Side-chain changes in a nanobody modelled against a lasso peptide biosynthesis B2 protein

The surface that the nanobody covers on this B2 protein from Chloroflexota is largely nonpolar, formed by several strands, one of them rich in glycine, together with neighbouring helices and loops. All structures and effects on binding described here come from computation, not measurement.

Target sequence: MSTADGAASGRPARAFRHGQTILHSLLHPAHRRLLRQTIALSARLPALFDLPLPEMMARLTPTQTDLPLPPDDIRRLADAVAAWHFWSPLGICLRRSLLRYVLLRRAGLPVQIVFGARLKTPTEGGGLGGHAWLVLQGQPYHEDPANYTAFVEMYRYPPDPKCAA

Starting nanobody: QVQLQESGGGSVQPGGSLTLSCAASGYTDGANIIGWFRQAPGKENEGVAAILVSSGRTTYADSVKGRFTISRDNAKDTVYLRMNSLKPEDTAIYYCASHGLLALFLGEPAYWGQGTQVTVSS

Numbering is sequential along each chain and follows no antibody scheme. In the starting model, CDR3 lies across the target's helices and strands, CDR1 reaches target P52 and L53, and CDR2 meets the stretch from target V152 to M154. Each round changes nanobody residues in the template, the best design so far, and is judged against it.

The first round makes A50V+S55H+L101Q. In CDR2, A50 and S55 only graze the target, while L101 in CDR3 rests on target F115, M154 and Y155. The calculation strongly disfavors the combination, and the template stays. No reliable pose emerges, so contacts offer no explanation, although a polar amide may be a poor substitute for leucine in such nonpolar surroundings.

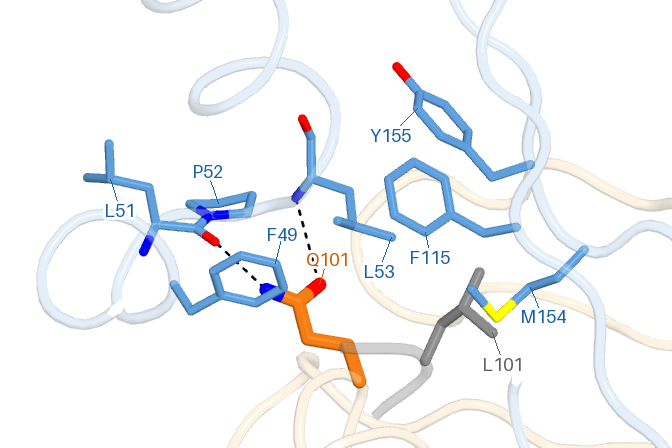
L101Q near target F115, M154 and Y155, with the old side chain in gray, the new one in orange and target residues in blue. In every panel, a dashed line is a polar contact in that particular model; the discussion ignores those that don't recur across predictions.

Round 2 tries I33L, at a CDR1 position lying against target L128 and M154. This change is predicted to stabilize the complex and enters the template. Leucine keeps both partners, and nanobody T59 gains a contact with target M154. Moving the branch point one carbon farther from the backbone may let the same nonpolar bulk fit more comfortably.

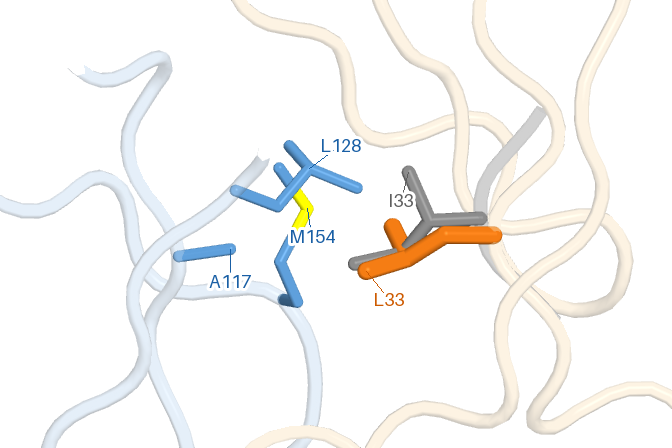
I33L beside target A117, L128 and M154.

Round 3 alters CDR3 with L101Y+F105L. L101 sits on target F115, M154 and Y155, and F105 spans target C93, L94, F115 and G130 to A132. The pair is predicted to diminish binding and is set aside. Y101 hydrogen-bonds to the backbone of target G116 and H131 but leaves M154 and Y155, while L105 touches target F49, L94, F115 and G130. Nanobody L33 and T59 also lose target M154, so the new bonds may not repay the lost packing.

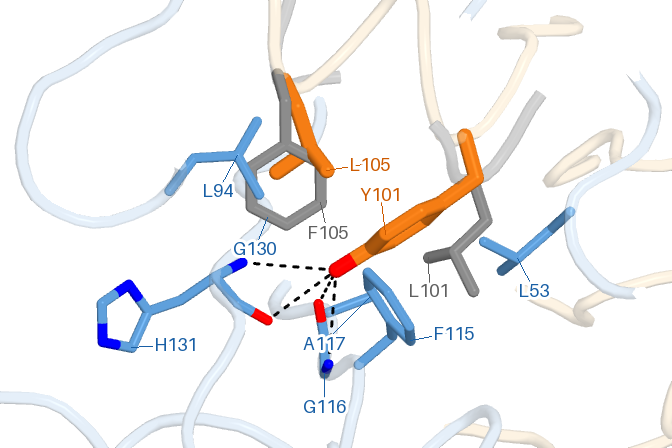
L101Y and F105L among target L94, F115, G116, G130 and H131.

In round 4, L33I+L52R+R57Q changes three residues that touch target M154, with R57 also hydrogen-bonding to the backbone of target E153. A large loss of binding is predicted. Q57 preserves that bond and R52 adds one to the M154 backbone, but nanobody D29 loses its bond to target L53. Undoing I33L presumably accounts for part of the cost, and a charge placed against methionine may add to it.

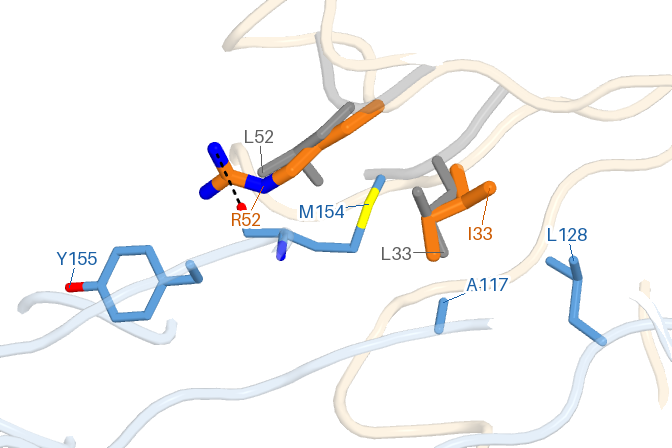
L33I and L52R with target L128, M154 and Y155.

Round 5 combines A50S+L102I. A50 is at the edge of contact with target L119 and L128, whereas L102 nestles among target F49, L53, M56 and F115. The calculation disfavors this design. S50 stays marginal, I102 no longer reaches target M56, and the bond from nanobody D29 disappears. Leucine's shape may fill this hydrophobic site better, though the serine could also contribute.

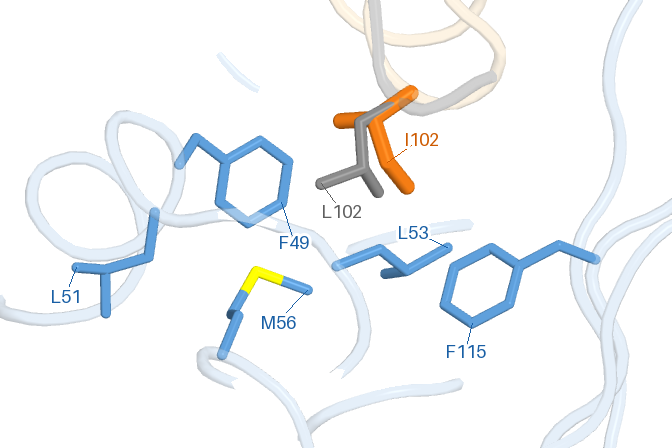
L102I with target F49, L53, M56 and F115.

D29G+L33F+L104I follows in round 6. D29 leans on target P52 and hydrogen-bonds to the L53 backbone, L33 meets target L128 and M154, and L104 meets target L128 and G130. Together the changes are predicted to destabilize the complex. F33 adds target A117 and I104 trades G130 for G129, but G29 holds no lasting contact. Losing the aspartate's anchorage is a plausible cause, as is crowding by the phenyl ring.

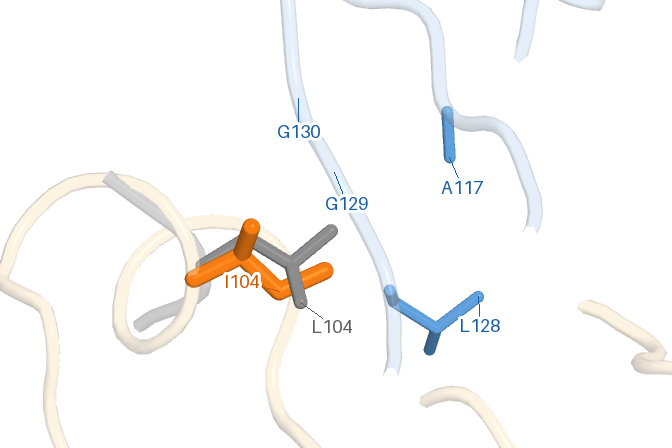
L104I alongside target L128, G129 and G130.

Round 7 makes H99Q+G100H+F105L in CDR3. H99 brushes target L128, G100 has no persistent partner, and F105 covers the patch around target L94, F115 and H131. The set is predicted to boost binding, and all three changes are carried forward. Q99 and H100 remain peripheral, L105 keeps every partner except target C93, and framework W112 gains target G127. An aromatic ring thus seems unnecessary at 105, but the contacts do not reveal which change brings the gain.

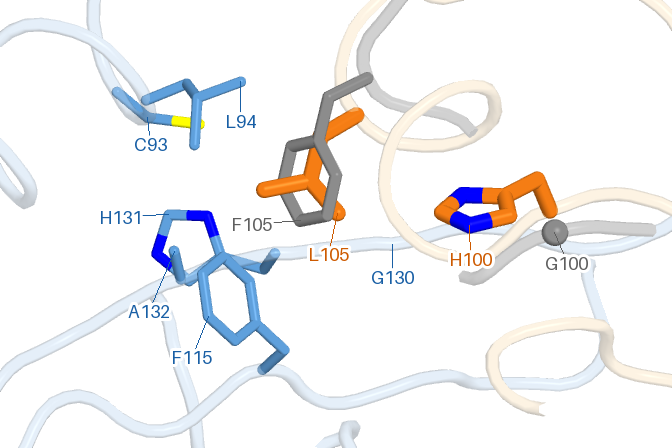
G100H and F105L, with target C93, L94, F115, G130, H131 and A132.

Round 8 turns to CDR2 with L52I+T59S. L52 touches target M154, and T59 touches target L119, V152 and M154. The result is strongly disfavored by the calculation. I52 retains its partner, but S59 makes only glancing contact, and a salt bridge regained between nanobody R57 and target E153 does not compensate. The threonine methyl group probably supplies useful packing.

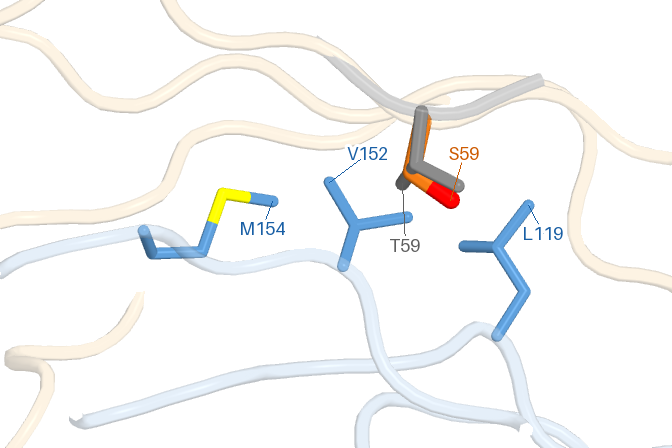
T59S near target L119, V152 and M154.

In round 9, S55A+T58N+L101S replaces two residues on the fringe of target M154, along with the leucine resting on target F115. The complex is predicted to be greatly destabilized. With no trustworthy pose, the cause is uncertain, but as in round 1 a polar residue has displaced L101.

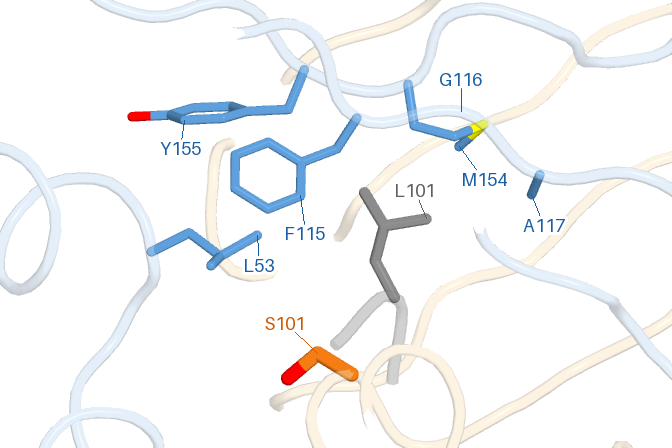
L101S with target F115, M154 and Y155.

Round 10 tests D29W alone, replacing the residue that touches target P52 and bonds to the L53 backbone. The change is predicted to diminish binding sharply. Tryptophan finds no steady partner despite its size. The site appears to need a compact hydrogen-bond acceptor, which neither tryptophan nor glycine offers as a side chain.

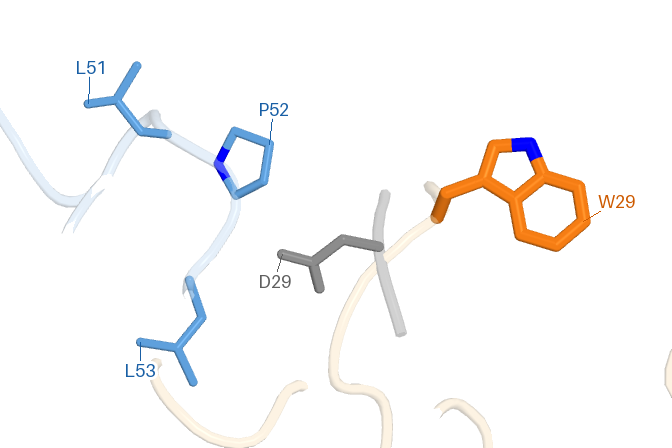
D29W beside target L51, P52 and L53.

Round 11 pairs L104I+L105V. L104 lies on target L128 and G129, and L105 on target L94, F115 and G130 to A132. The calculation favors the pair, which joins the template. I104 keeps its partners, while V105 retains only target L94, G130 and H131, so added contact cannot explain the gain. Compact, β-branched side chains might steady the loop against the glycine-rich strand. Neither change is tested alone, and the presence of L104I in the disfavored round 6 shows how little a group's outcome says about one member.

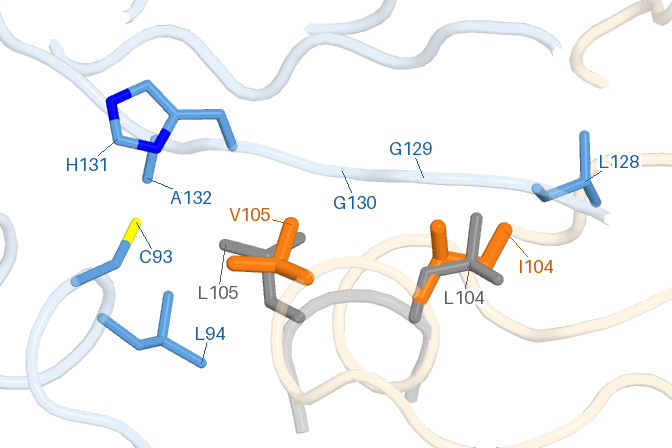
L104I and L105V with target L94 and L128 to H131.

Round 12 introduces L52M+R57K+T59W. All three original residues contact target M154, with R57 also bonded to the E153 backbone and T59 touching V152. These changes are predicted to destabilize the complex severely, so the template is kept. M52 moves to target Y155, K57 keeps the bond but loses M154, and W59 retains threonine's partners. Thinner coverage of the methionine, or the bulk of tryptophan, may be responsible.

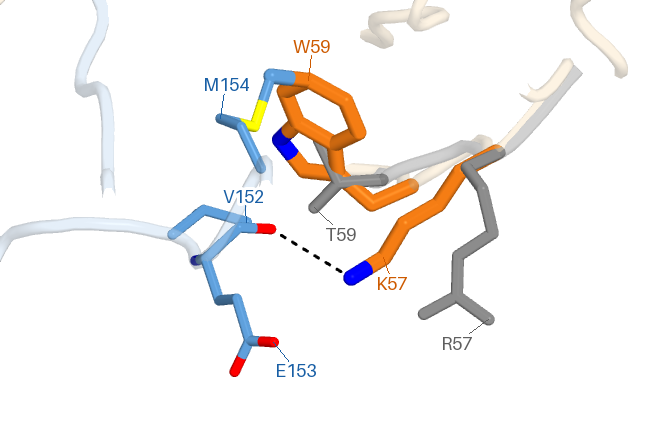
R57K and T59W with target V152, E153 and M154.

D29G+R57N+L101F makes up round 13. D29 and R57 bond to the backbone of target L53 and E153, respectively, and L101 packs against target F115 and M154. Predicted binding falls steeply. G29 loses contact, N57 bonds to the M154 backbone instead, and F101 shifts toward target G116 and G130, much as tyrosine did. Nanobody L102 also loses target L53 and M56, suggesting a loosened hold on that side of the site.

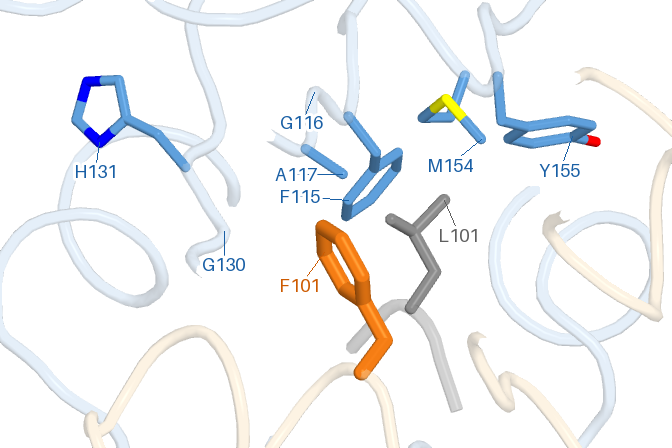
L101F among target F115, G116, G130 and M154.

Round 14 makes L102F+L106K. L102 occupies the site formed by target F49, L53, M56 and F115, and L106 lies on target L90 and L94. The calculation weighs heavily against this pair. Both replacements keep the old partners, and F102 adds target L94, so the contacts alone do not explain the result. A crowded ring or a charge next to two leucines could be costly.

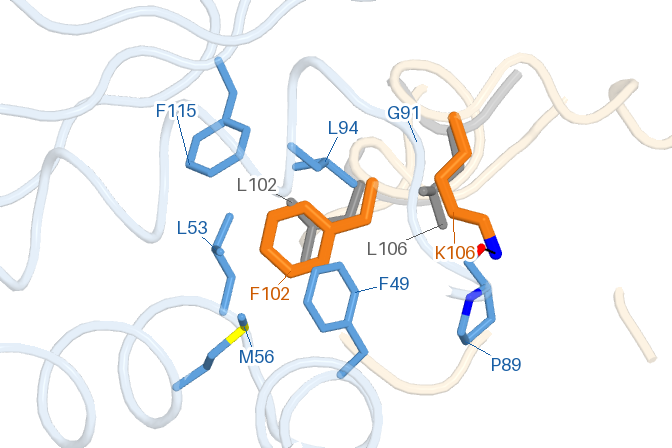
L102F and L106K with target F49, L53, M56, L94 and F115.

In round 15, L101N+I104N+L106Y replaces three aliphatic residues, which touch target F115 and M154, L128 and G129, and L90 and L94, respectively. The set is predicted to diminish binding greatly. The pose shifts, N101 touches only target F49, and N104 and Y106 make no stable contact. Nanobody D29 also loses its hold. The nonpolar face of CDR3 probably helps to position the whole binder.

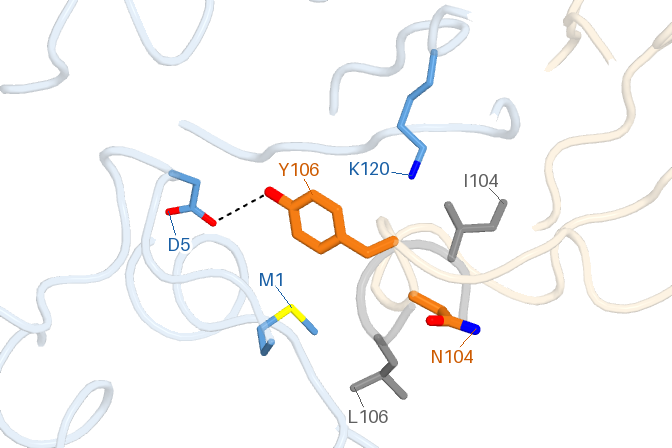
I104N and L106Y, with target M1, D5 and K120.

Round 16 makes the single change I104K, where isoleucine lies on target L128 and G129. It is predicted to destabilize the complex markedly. Lysine leaves the strand and only skims target P89, while nanobody T59 and L101 lose target M154 and the D29 bond breaks. This nonpolar patch seemingly offers nothing to offset the cost of burying a charge.

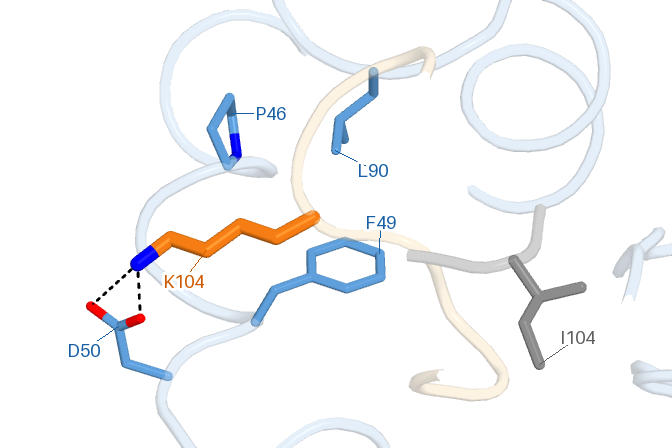
I104K with target F49, D50 and L90.

The best design overall is the template from round 11, carrying I33L+H99Q+G100H+L104I+F105V. Its interface is modelled with confidence, and the calculation strongly favors it over the starting nanobody.

Final nanobody: QVQLQESGGGSVQPGGSLTLSCAASGYTDGANLIGWFRQAPGKENEGVAAILVSSGRTTYADSVKGRFTISRDNAKDTVYLRMNSLKPEDTAIYYCASQHLLAIVLGEPAYWGQGTQVTVSS

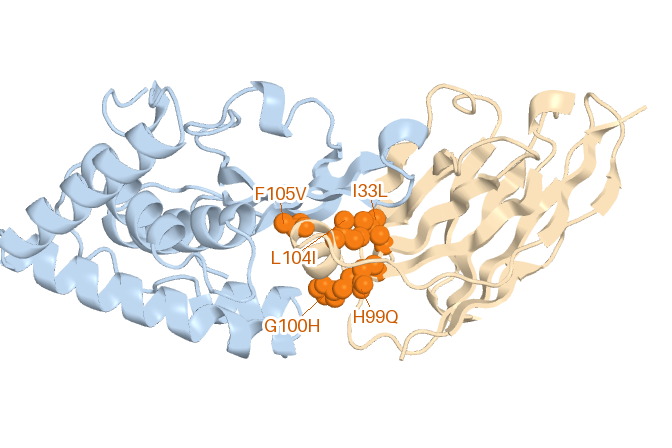
The final complex, with the target in pale blue, the nanobody in pale orange and side chains that differ from the start as orange spheres.

For this target, the predictions favor a CDR3 face of modestly sized aliphatic residues: L101 on target F115 and M154, L102 among target F49, L53, M56 and F115, I104 and V105 along the target's glycine-rich strand, and L106 on target L90 and L94. They also favor surrounding target M154 with nanobody L33, L52, R57 and T59, and keeping the hydrogen bonds from nanobody D29 and R57 to the target backbone. Single changes give the clearest guidance, supporting leucine over isoleucine at 33 and arguing against tryptophan at 29 or lysine at 104. Grouped changes suggest, less firmly, avoiding polar or aromatic replacements at 101, 102 and 106, and either shrinking or greatly enlarging T59. Extra bulk and extra hydrogen bonds appear to matter less than a close nonpolar fit.